Engineer: The target is a cupin type-2 domain-containing protein from a Gemmatimonadota bacterium: MNVVHRKPAHEDDRGAITDILEDNDVECVTIISSTEGAVRGNHYHKQTIQYTYLISGSMRVLEQEVDGPVEERVLQPGDLLTTPPTIRHTFVAIEDSTFIACAHGSRRGKQYEEDTYRLEEPLWPRPA
The starting binder is a nanobody, numbered sequentially along its chain: EVQLVESGGGLVQAGGSLRLSCVASGINVRRASLAWYRQPPGNERDWVATIVLEYTAYADSVKGRFTVSRDNAKNTLYLQMNSLEPEDTATYYCWDLRNRIWGQGTLVTVSS

Folding the sequences together gives this model.
Amino acid sequence: MNVVHRKPAHEDDRGAITDILEDNDVECVTIISSTEGAVRGNHYHKQTIQYTYLISGSMRVLEQEVDGPVEERVLQPGDLLTTPPTIRHTFVAIEDSTFIACAHGSRRGKQYEEDTYRLEEPLWPRPA
Amino acid sequence: EVQLVESGGGLVQAGGSLRLSCVASGINVRRASLAWYRQPPGNERDWVATIVLEYTAYADSVKGRFTVSRDNAKNTLYLQMNSLEPEDTATYYCWDLRNRIWGQGTLVTVSS
């Protein structure tokens, strides 16, 4: 699982400036809010890289490589997750959370949905 | 105008190898999200491999046998196919997801 905590590029008495992504191509940038317990994902992409940046709250991330173990991590505000193609992924809001989702490889809307493949067995809720 | 042109297909014995090429124009393969698909005779197109930035990914049926790569200076995508099997017989296509452009394809026939 690729998670990097983003630190301010500049900070002074007025506040801080944090660069989330640098020198990256993205086709879309989306703000998403999730209420406590909300589940998003349970899918993968074949040609899209997804970047997820947590603004506020706390989120559990489950990722799985093909034929691999499920990896879990709790994201904190300021964390940037990079999810490559074929990585199965699911986000669970531990509390009310706001995050930015960026995609590279597909255009916004229909093209992203056409490159979205649902899991027959979701990562969350966990299998019985 | 975006164009993708595949080449390198042919007849090969089982266990053999081929390298396919996909020459691109109108896009930069360094930054593009590109994939190889294949269409077996009488069947639909199946995903084979993806390359986007530093990431590569493969269908289970080709993992360990096929390798996708690119040459940014030649603006070309490659598919190295090793340990070929009769079920690998198909027309192989490049696909550019962003522009929704297929190449014309190159036929690979693997004889038993």

Analyst: Every structure and effect here comes from comparing predicted interfaces, not from measurement.

Engineer: Would you expect A57Q+R100D to destabilise the complex?

Analyst: Yes, it is likely much less stable. In the starting binder, A57 in CDR2 rests against target T86, while R100 in CDR3 touches target Q111 and forms a salt bridge with E114. Aspartate might repel that glutamate, but the mutant has no reliable pose, and either mutation could be responsible.

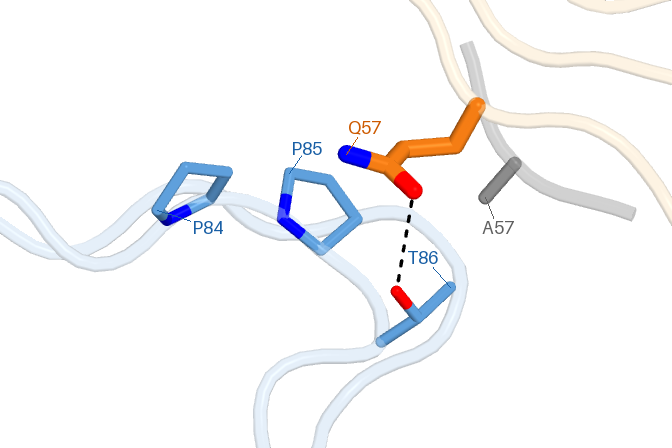
A57Q near target P84, P85 and T86, with the old side chain gray, the new one orange and target residues blue. Here and below, any dashes link polar atoms that lie close in one sampled model; the text counts only contacts that most of the models share.

Engineer: What happens to predicted binding with S33D?

Analyst: It probably deteriorates sharply. Binder S33, in CDR1, hydrogen-bonds with target Q47 and lies against G105. The mutant cannot be placed with confidence; a larger, charged group may fit poorly so near the target's backbone.

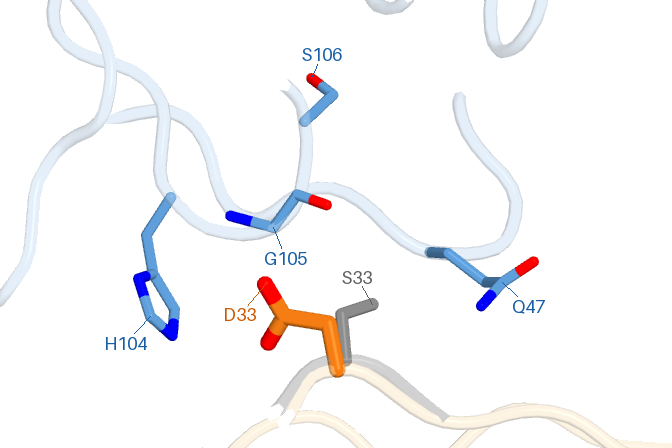
S33D overlaid on the starting pose, near target Q47, H104 and G105.

Engineer: Weaker or stronger in the model: the binder with A35I+L97I?

Analyst: Much weaker, by prediction. Binder A35 and L97 both touch target Q47, and L97 also reaches G105, S106 and D115. Isoleucine branches close to the backbone and might crowd either site, though no dependable pose emerges to show it.

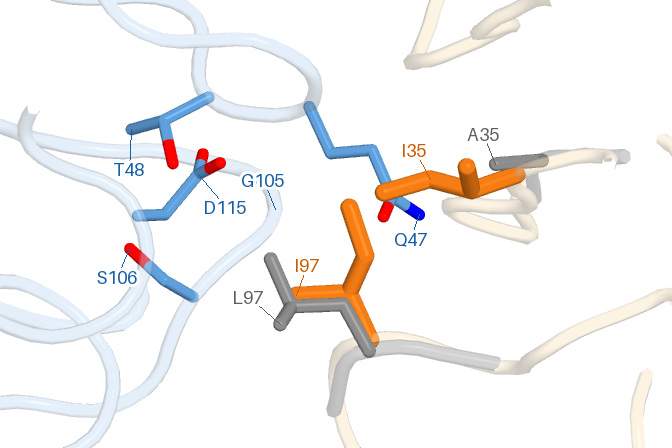
A35I+L97I overlaid on the starting pose, near target Q47, G105, S106 and D115.

Engineer: Is R31Y+V52S predicted to bind more tightly than the current lead?

Analyst: No, modelled binding is far weaker. Binder R31 lies against the target's acidic D25, and V52 covers its nonpolar I49 and P85. The mutations remove a complementary charge and a hydrophobic surface together. With the pose uncertain, their costs cannot be separated.

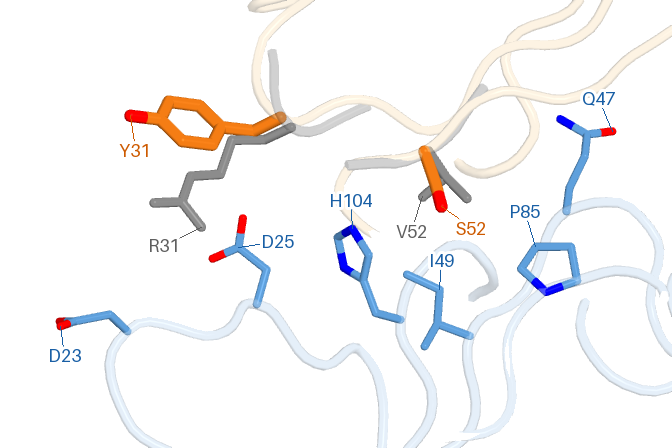
R31Y+V52S overlaid on the starting pose, near target D25, I49 and P85.

Engineer: True or false: T50S would boost predicted affinity.

Analyst: False; computed affinity stays about level. Serine keeps this CDR2 position's hydrogen bond to the backbone of target K46. Threonine's packing against K46 and Q47 goes, while binder V52 picks up contact with Q47. The methyl group seems dispensable, but the starting design remains the lead.

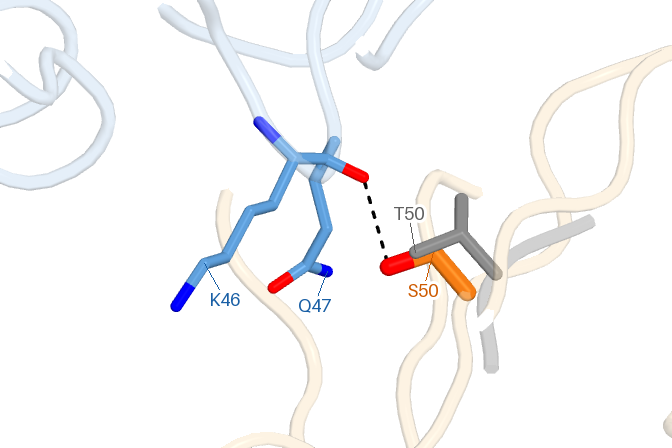
T50S beside target K46 and Q47.

Engineer: Does S33P+L97R weaken modelled binding?

Analyst: Yes, it is predicted to. Binder P33 keeps a backbone hydrogen bond to target Q47 but lacks serine's hydroxyl bond and its contact with G105. Binder R97 still touches target Q47 and D115 and gains a bond to the Q111 backbone, yet leaves G105 and S106. Losing contact with that loop may be the cost.

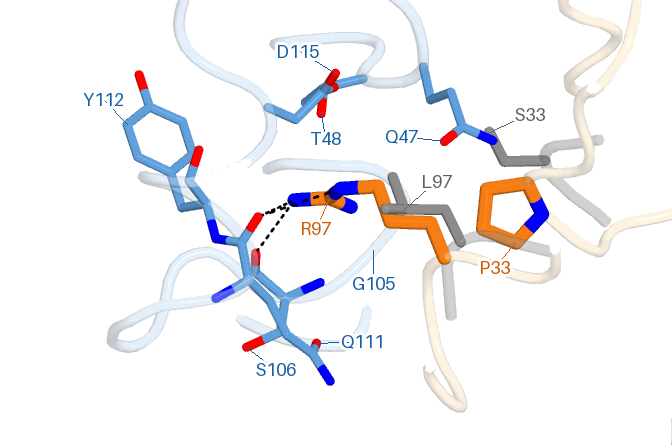
S33P+L97R near target Q47, G105, S106, Q111 and D115.

Engineer: Would you expect S33N+L53A to destabilise the complex?

Analyst: Yes, probably severely. Asparagine replaces the small binder serine beside target Q47, and alanine removes most of the CDR2 leucine that touches target I49 and H104. Either could matter, and the prediction settles on no trustworthy arrangement.

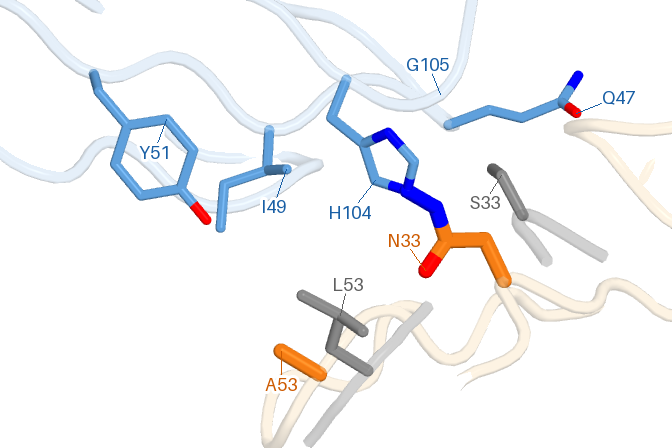
S33N+L53A near target Q47, I49, H104 and G105.

Engineer: How does predicted binding respond to S33M+R98D?

Analyst: It probably deteriorates greatly. Binder R98 in CDR3 forms a salt bridge with target E27, so aspartate could turn attraction into repulsion. Methionine also removes the hydroxyl at binder position 33. Both explanations are inferences, since the mutant's placement is unreliable.

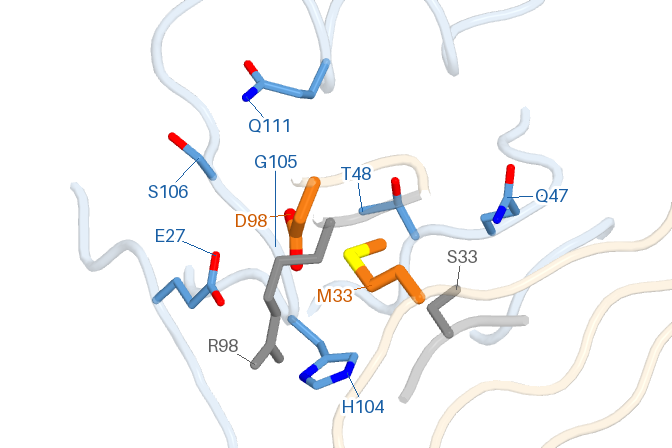
S33M+R98D near target E27, Q47, G105 and Q111.

Engineer: Is S33A+A57R modelled as weaker or stronger?

Analyst: Far weaker, in the prediction. Alanine cannot make binder S33's side-chain bond to the target Q47 backbone, and arginine adds bulk and charge where binder A57 meets target T86. There is no convincing pose to tell which matters more.

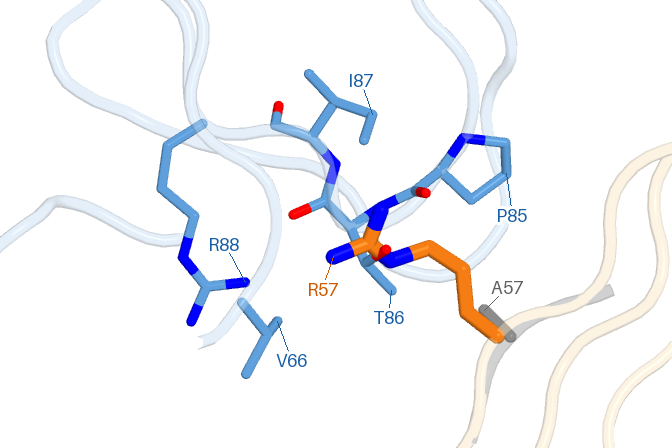
A57R overlaid on the starting pose, near target P85, T86 and R88.

Engineer: Should Y55K bind more tightly than the current lead?

Analyst: No, predicted binding is much weaker. Binder Y55 in CDR2 lies across target I49, P84 and P85. The mutant's pose is unresolved, but a flexible, charged lysine is plausibly a poor substitute for an aromatic ring on this nonpolar patch.

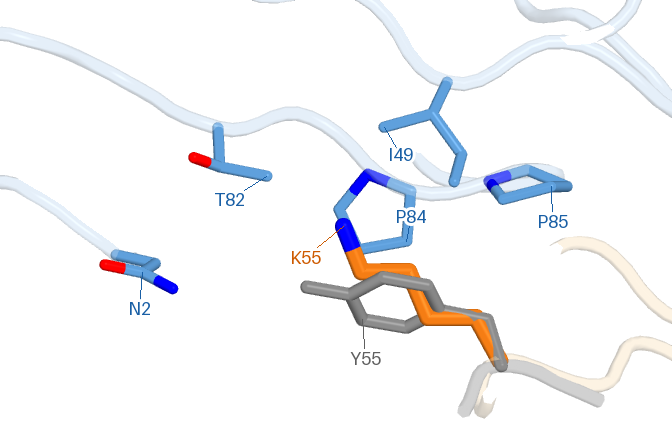
Y55K overlaid on the starting pose, near target I49, P84 and P85.

Engineer: True or false: L97N+R98K would raise computed affinity.

Analyst: True, predicted affinity rises substantially, and this candidate becomes the lead. Binder N97 stays against target Q47 and trades leucine's other packing for a hydrogen bond to the G105 backbone. Binder K98 preserves the salt bridge to target E27 and the backbone bond to Q111, adding packing and a backbone bond with R107. Together they may anchor CDR3 better, even though binder S33 loses its backbone bond to target Q47 and binder L53 loosens from I49 and H104.

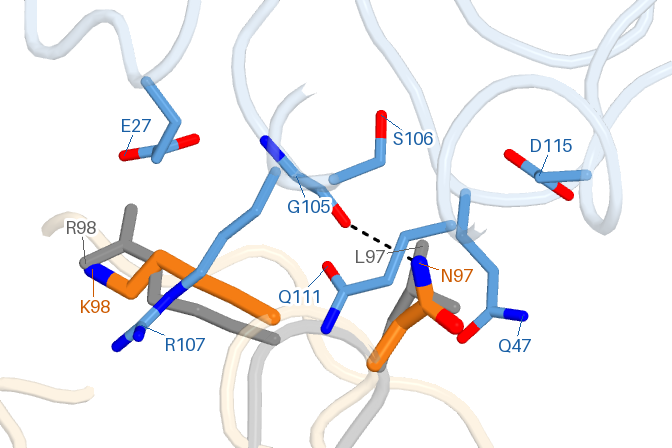
L97N+R98K near target E27, Q47, G105, R107 and Q111.

Engineer: On that lead, does W95Q weaken predicted binding?

Analyst: No, it strengthens it in the model, so W95Q is carried forward. Glutamine keeps this CDR3 position's hydrogen bond to target Q47. Binder Y37, in the framework, now touches Q47, and binder N97 gains a backbone bond to target Q111, although binder T50 stops packing against K46. The smaller polar side chain may let its neighbours settle closer.

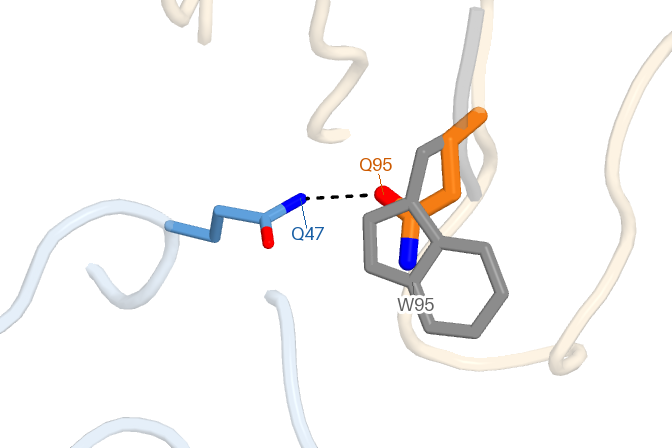
W95Q beside target Q47.

Engineer: Would you expect S33G+N99Y to destabilise the complex?

Analyst: Yes, it is likely greatly destabilised. Glycine at binder position 33 loses the bond to target Q47 and makes no lasting contact. Binder Y99 only grazes target R107, as asparagine does. The backbone bonds from binder N97 and K98 to target Q111 also vanish, suggesting a disturbance to CDR3 that either mutation could cause.

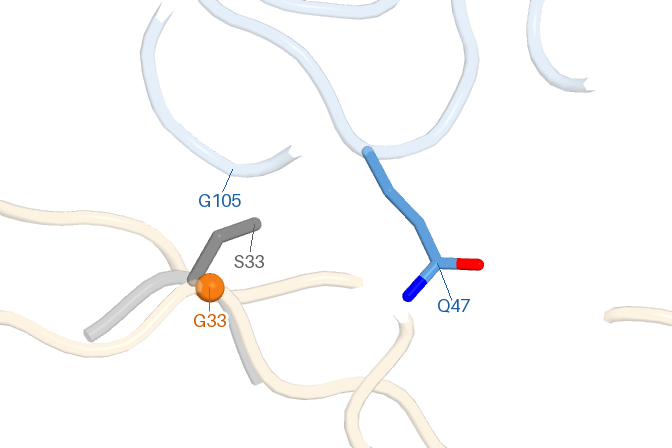
S33G near target Q47 and G105.

Engineer: What happens to modelled binding with V52I+N97M?

Analyst: It probably falls steeply. Binder I52 keeps target I49 and P85 and adds H104. Binder M97 gains packing on target S106, Q111 and D115 but loses the hydrogen bond to G105, and binder R31 loses a salt bridge to target D23. The extra packing apparently cannot replace those polar contacts.

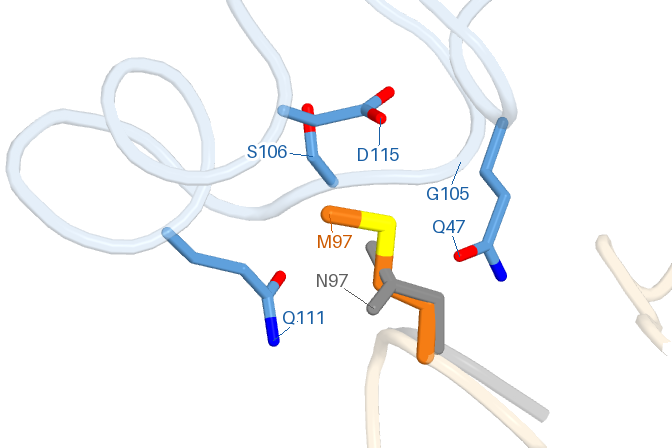
N97M near target Q47, G105, S106, Q111 and D115.

Engineer: Weaker or stronger by prediction: L53Y+R100S?

Analyst: Stronger, in the model, making it the new lead. Binder L53 only brushes the target in the previous lead, whereas tyrosine reaches H104 and hydrogen-bonds to the D25 backbone. Binder S100 gives up the salt bridge to target E114 but hydrogen-bonds to Q111. The new bonds may outweigh that loss and the renewed proximity of two acids, binder D60 and target D67. Neither mutation can take sole credit.

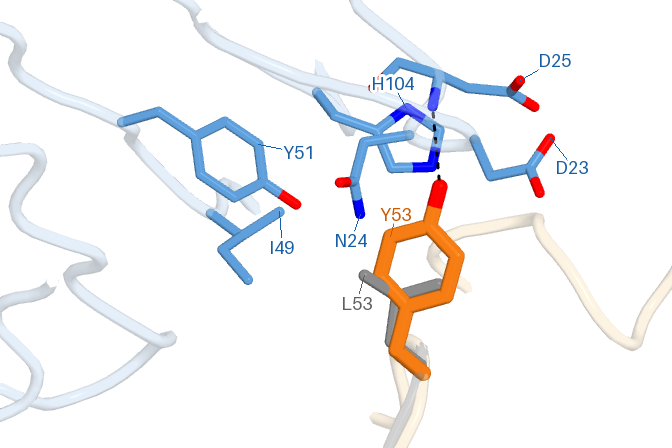
L53Y near target N24, D25, I49 and H104.

Engineer: Is T50Y+K98T expected to bind more tightly than the current lead?

Analyst: No, computed binding is far weaker. Binder T98 loses the salt bridge to target E27 and the backbone bond to Q111. Binder Y50 packs against target K46, Q47 and P85, shifting its hydrogen bond from the K46 backbone to Q47's. Binder A35, W47 and A57 lose packing, so the ring's bulk could contribute alongside the missing charge.

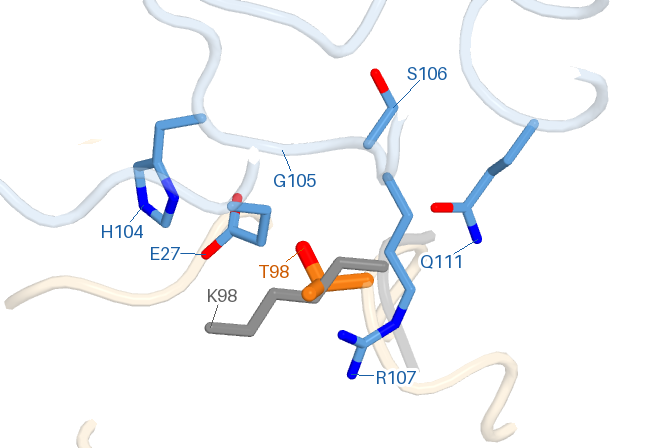
K98T near target E27, R107 and Q111.

Engineer: True or false: R31I+Q95L would boost modelled affinity.

Analyst: False; predicted affinity goes down. Binder I31 keeps the backbone bond to target H104 but loses arginine's salt bridge to D25 and its bond to the D23 backbone. Binder L95 has no stable contact, A35 and Y37 stop packing on target Q47, and binder N97 loses its bond to G105. Hydrophobic residues seem ill suited to these polar partners.

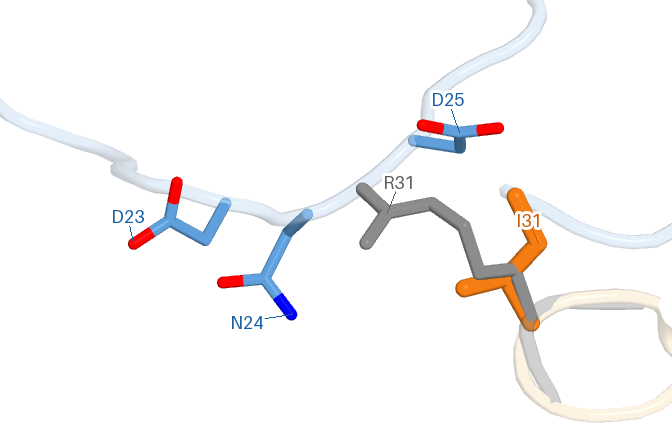
R31I near target D23, N24 and D25.

Engineer: Does S100T weaken predicted binding?

Analyst: No, modelled binding looks unaffected. Threonine makes the same hydrogen bond to target Q111, so either hydroxyl side chain appears to serve. The lead keeps S100.

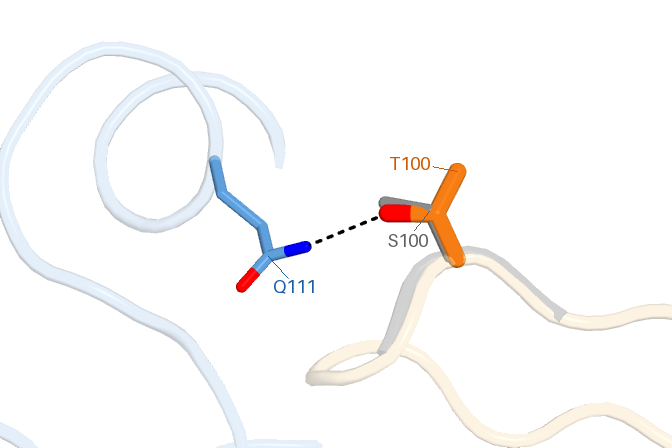
S100T beside target Q111.

Engineer: Would you expect S33N+Y53L to destabilise the complex?

Analyst: Yes, likely by a large margin. Binder N33 retains the bond to the target Q47 backbone and adds contact with G105. Binder L53 loses tyrosine's contacts with target D25 and H104, and binder Y55 leaves target T82. That supports a role for Y53, though asparagine may share the blame.

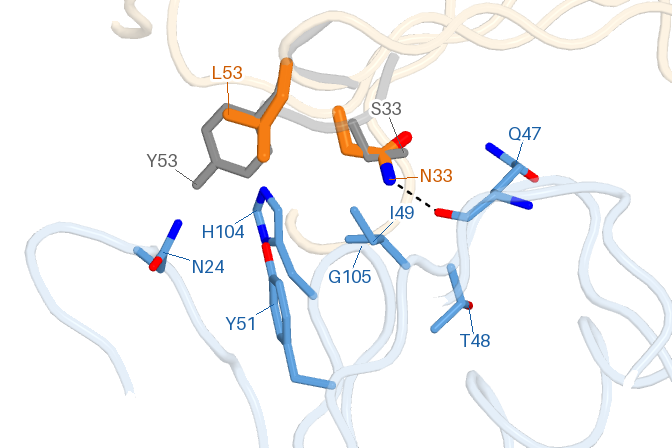
S33N+Y53L near target Q47, I49, H104 and G105.

Engineer: Which design is best overall?

Analyst: The binder carrying L53Y+W95Q+L97N+R98K+R100S, which has a confidently modelled interface and is predicted to bind far better than the start: EVQLVESGGGLVQAGGSLRLSCVASGINVRRASLAWYRQPPGNERDWVATIVYEYTAYADSVKGRFTVSRDNAKNTLYLQMNSLEPEDTATYYCQDNKNSIWGQGTLVTVSS

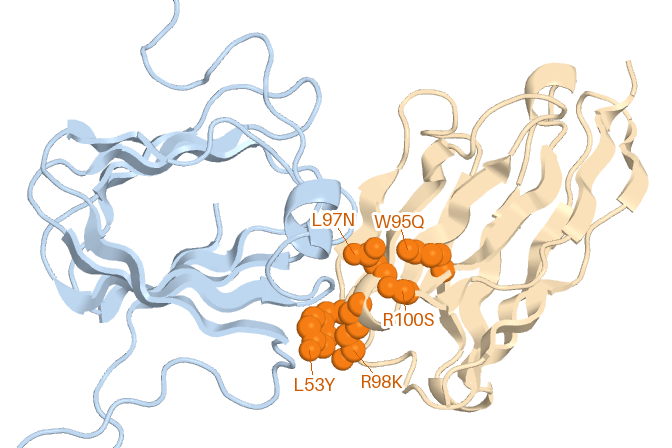
The final complex, with the target pale blue, the binder pale orange and side chains that differ from the start as orange spheres.

Engineer: What does this target want from a binder?

Analyst: The predictions favor polar partners around target Q47: serine at binder position 33, glutamine at 95 and asparagine at 97, which also bonds to the G105 backbone. They favor positive charges at binder positions 31 and 98, facing target D25 and E27. On the nonpolar patch of target I49, P84 and P85, they favor keeping binder V52 and Y55, with Y53 reaching D25 and H104. Serine or threonine suits binder positions 50 and 100, which bond to target K46 and Q111 respectively.

They disfavor aspartate at binder position 33 and lysine at 55, each costly alone. Evidence from paired mutations is less certain, but it argues against other replacements for S33, extra bulk at 35, 50 or 57, removing the charge at 31 or 98, and trading the hydrogen bonds at 95 and 97 for hydrophobic side chains.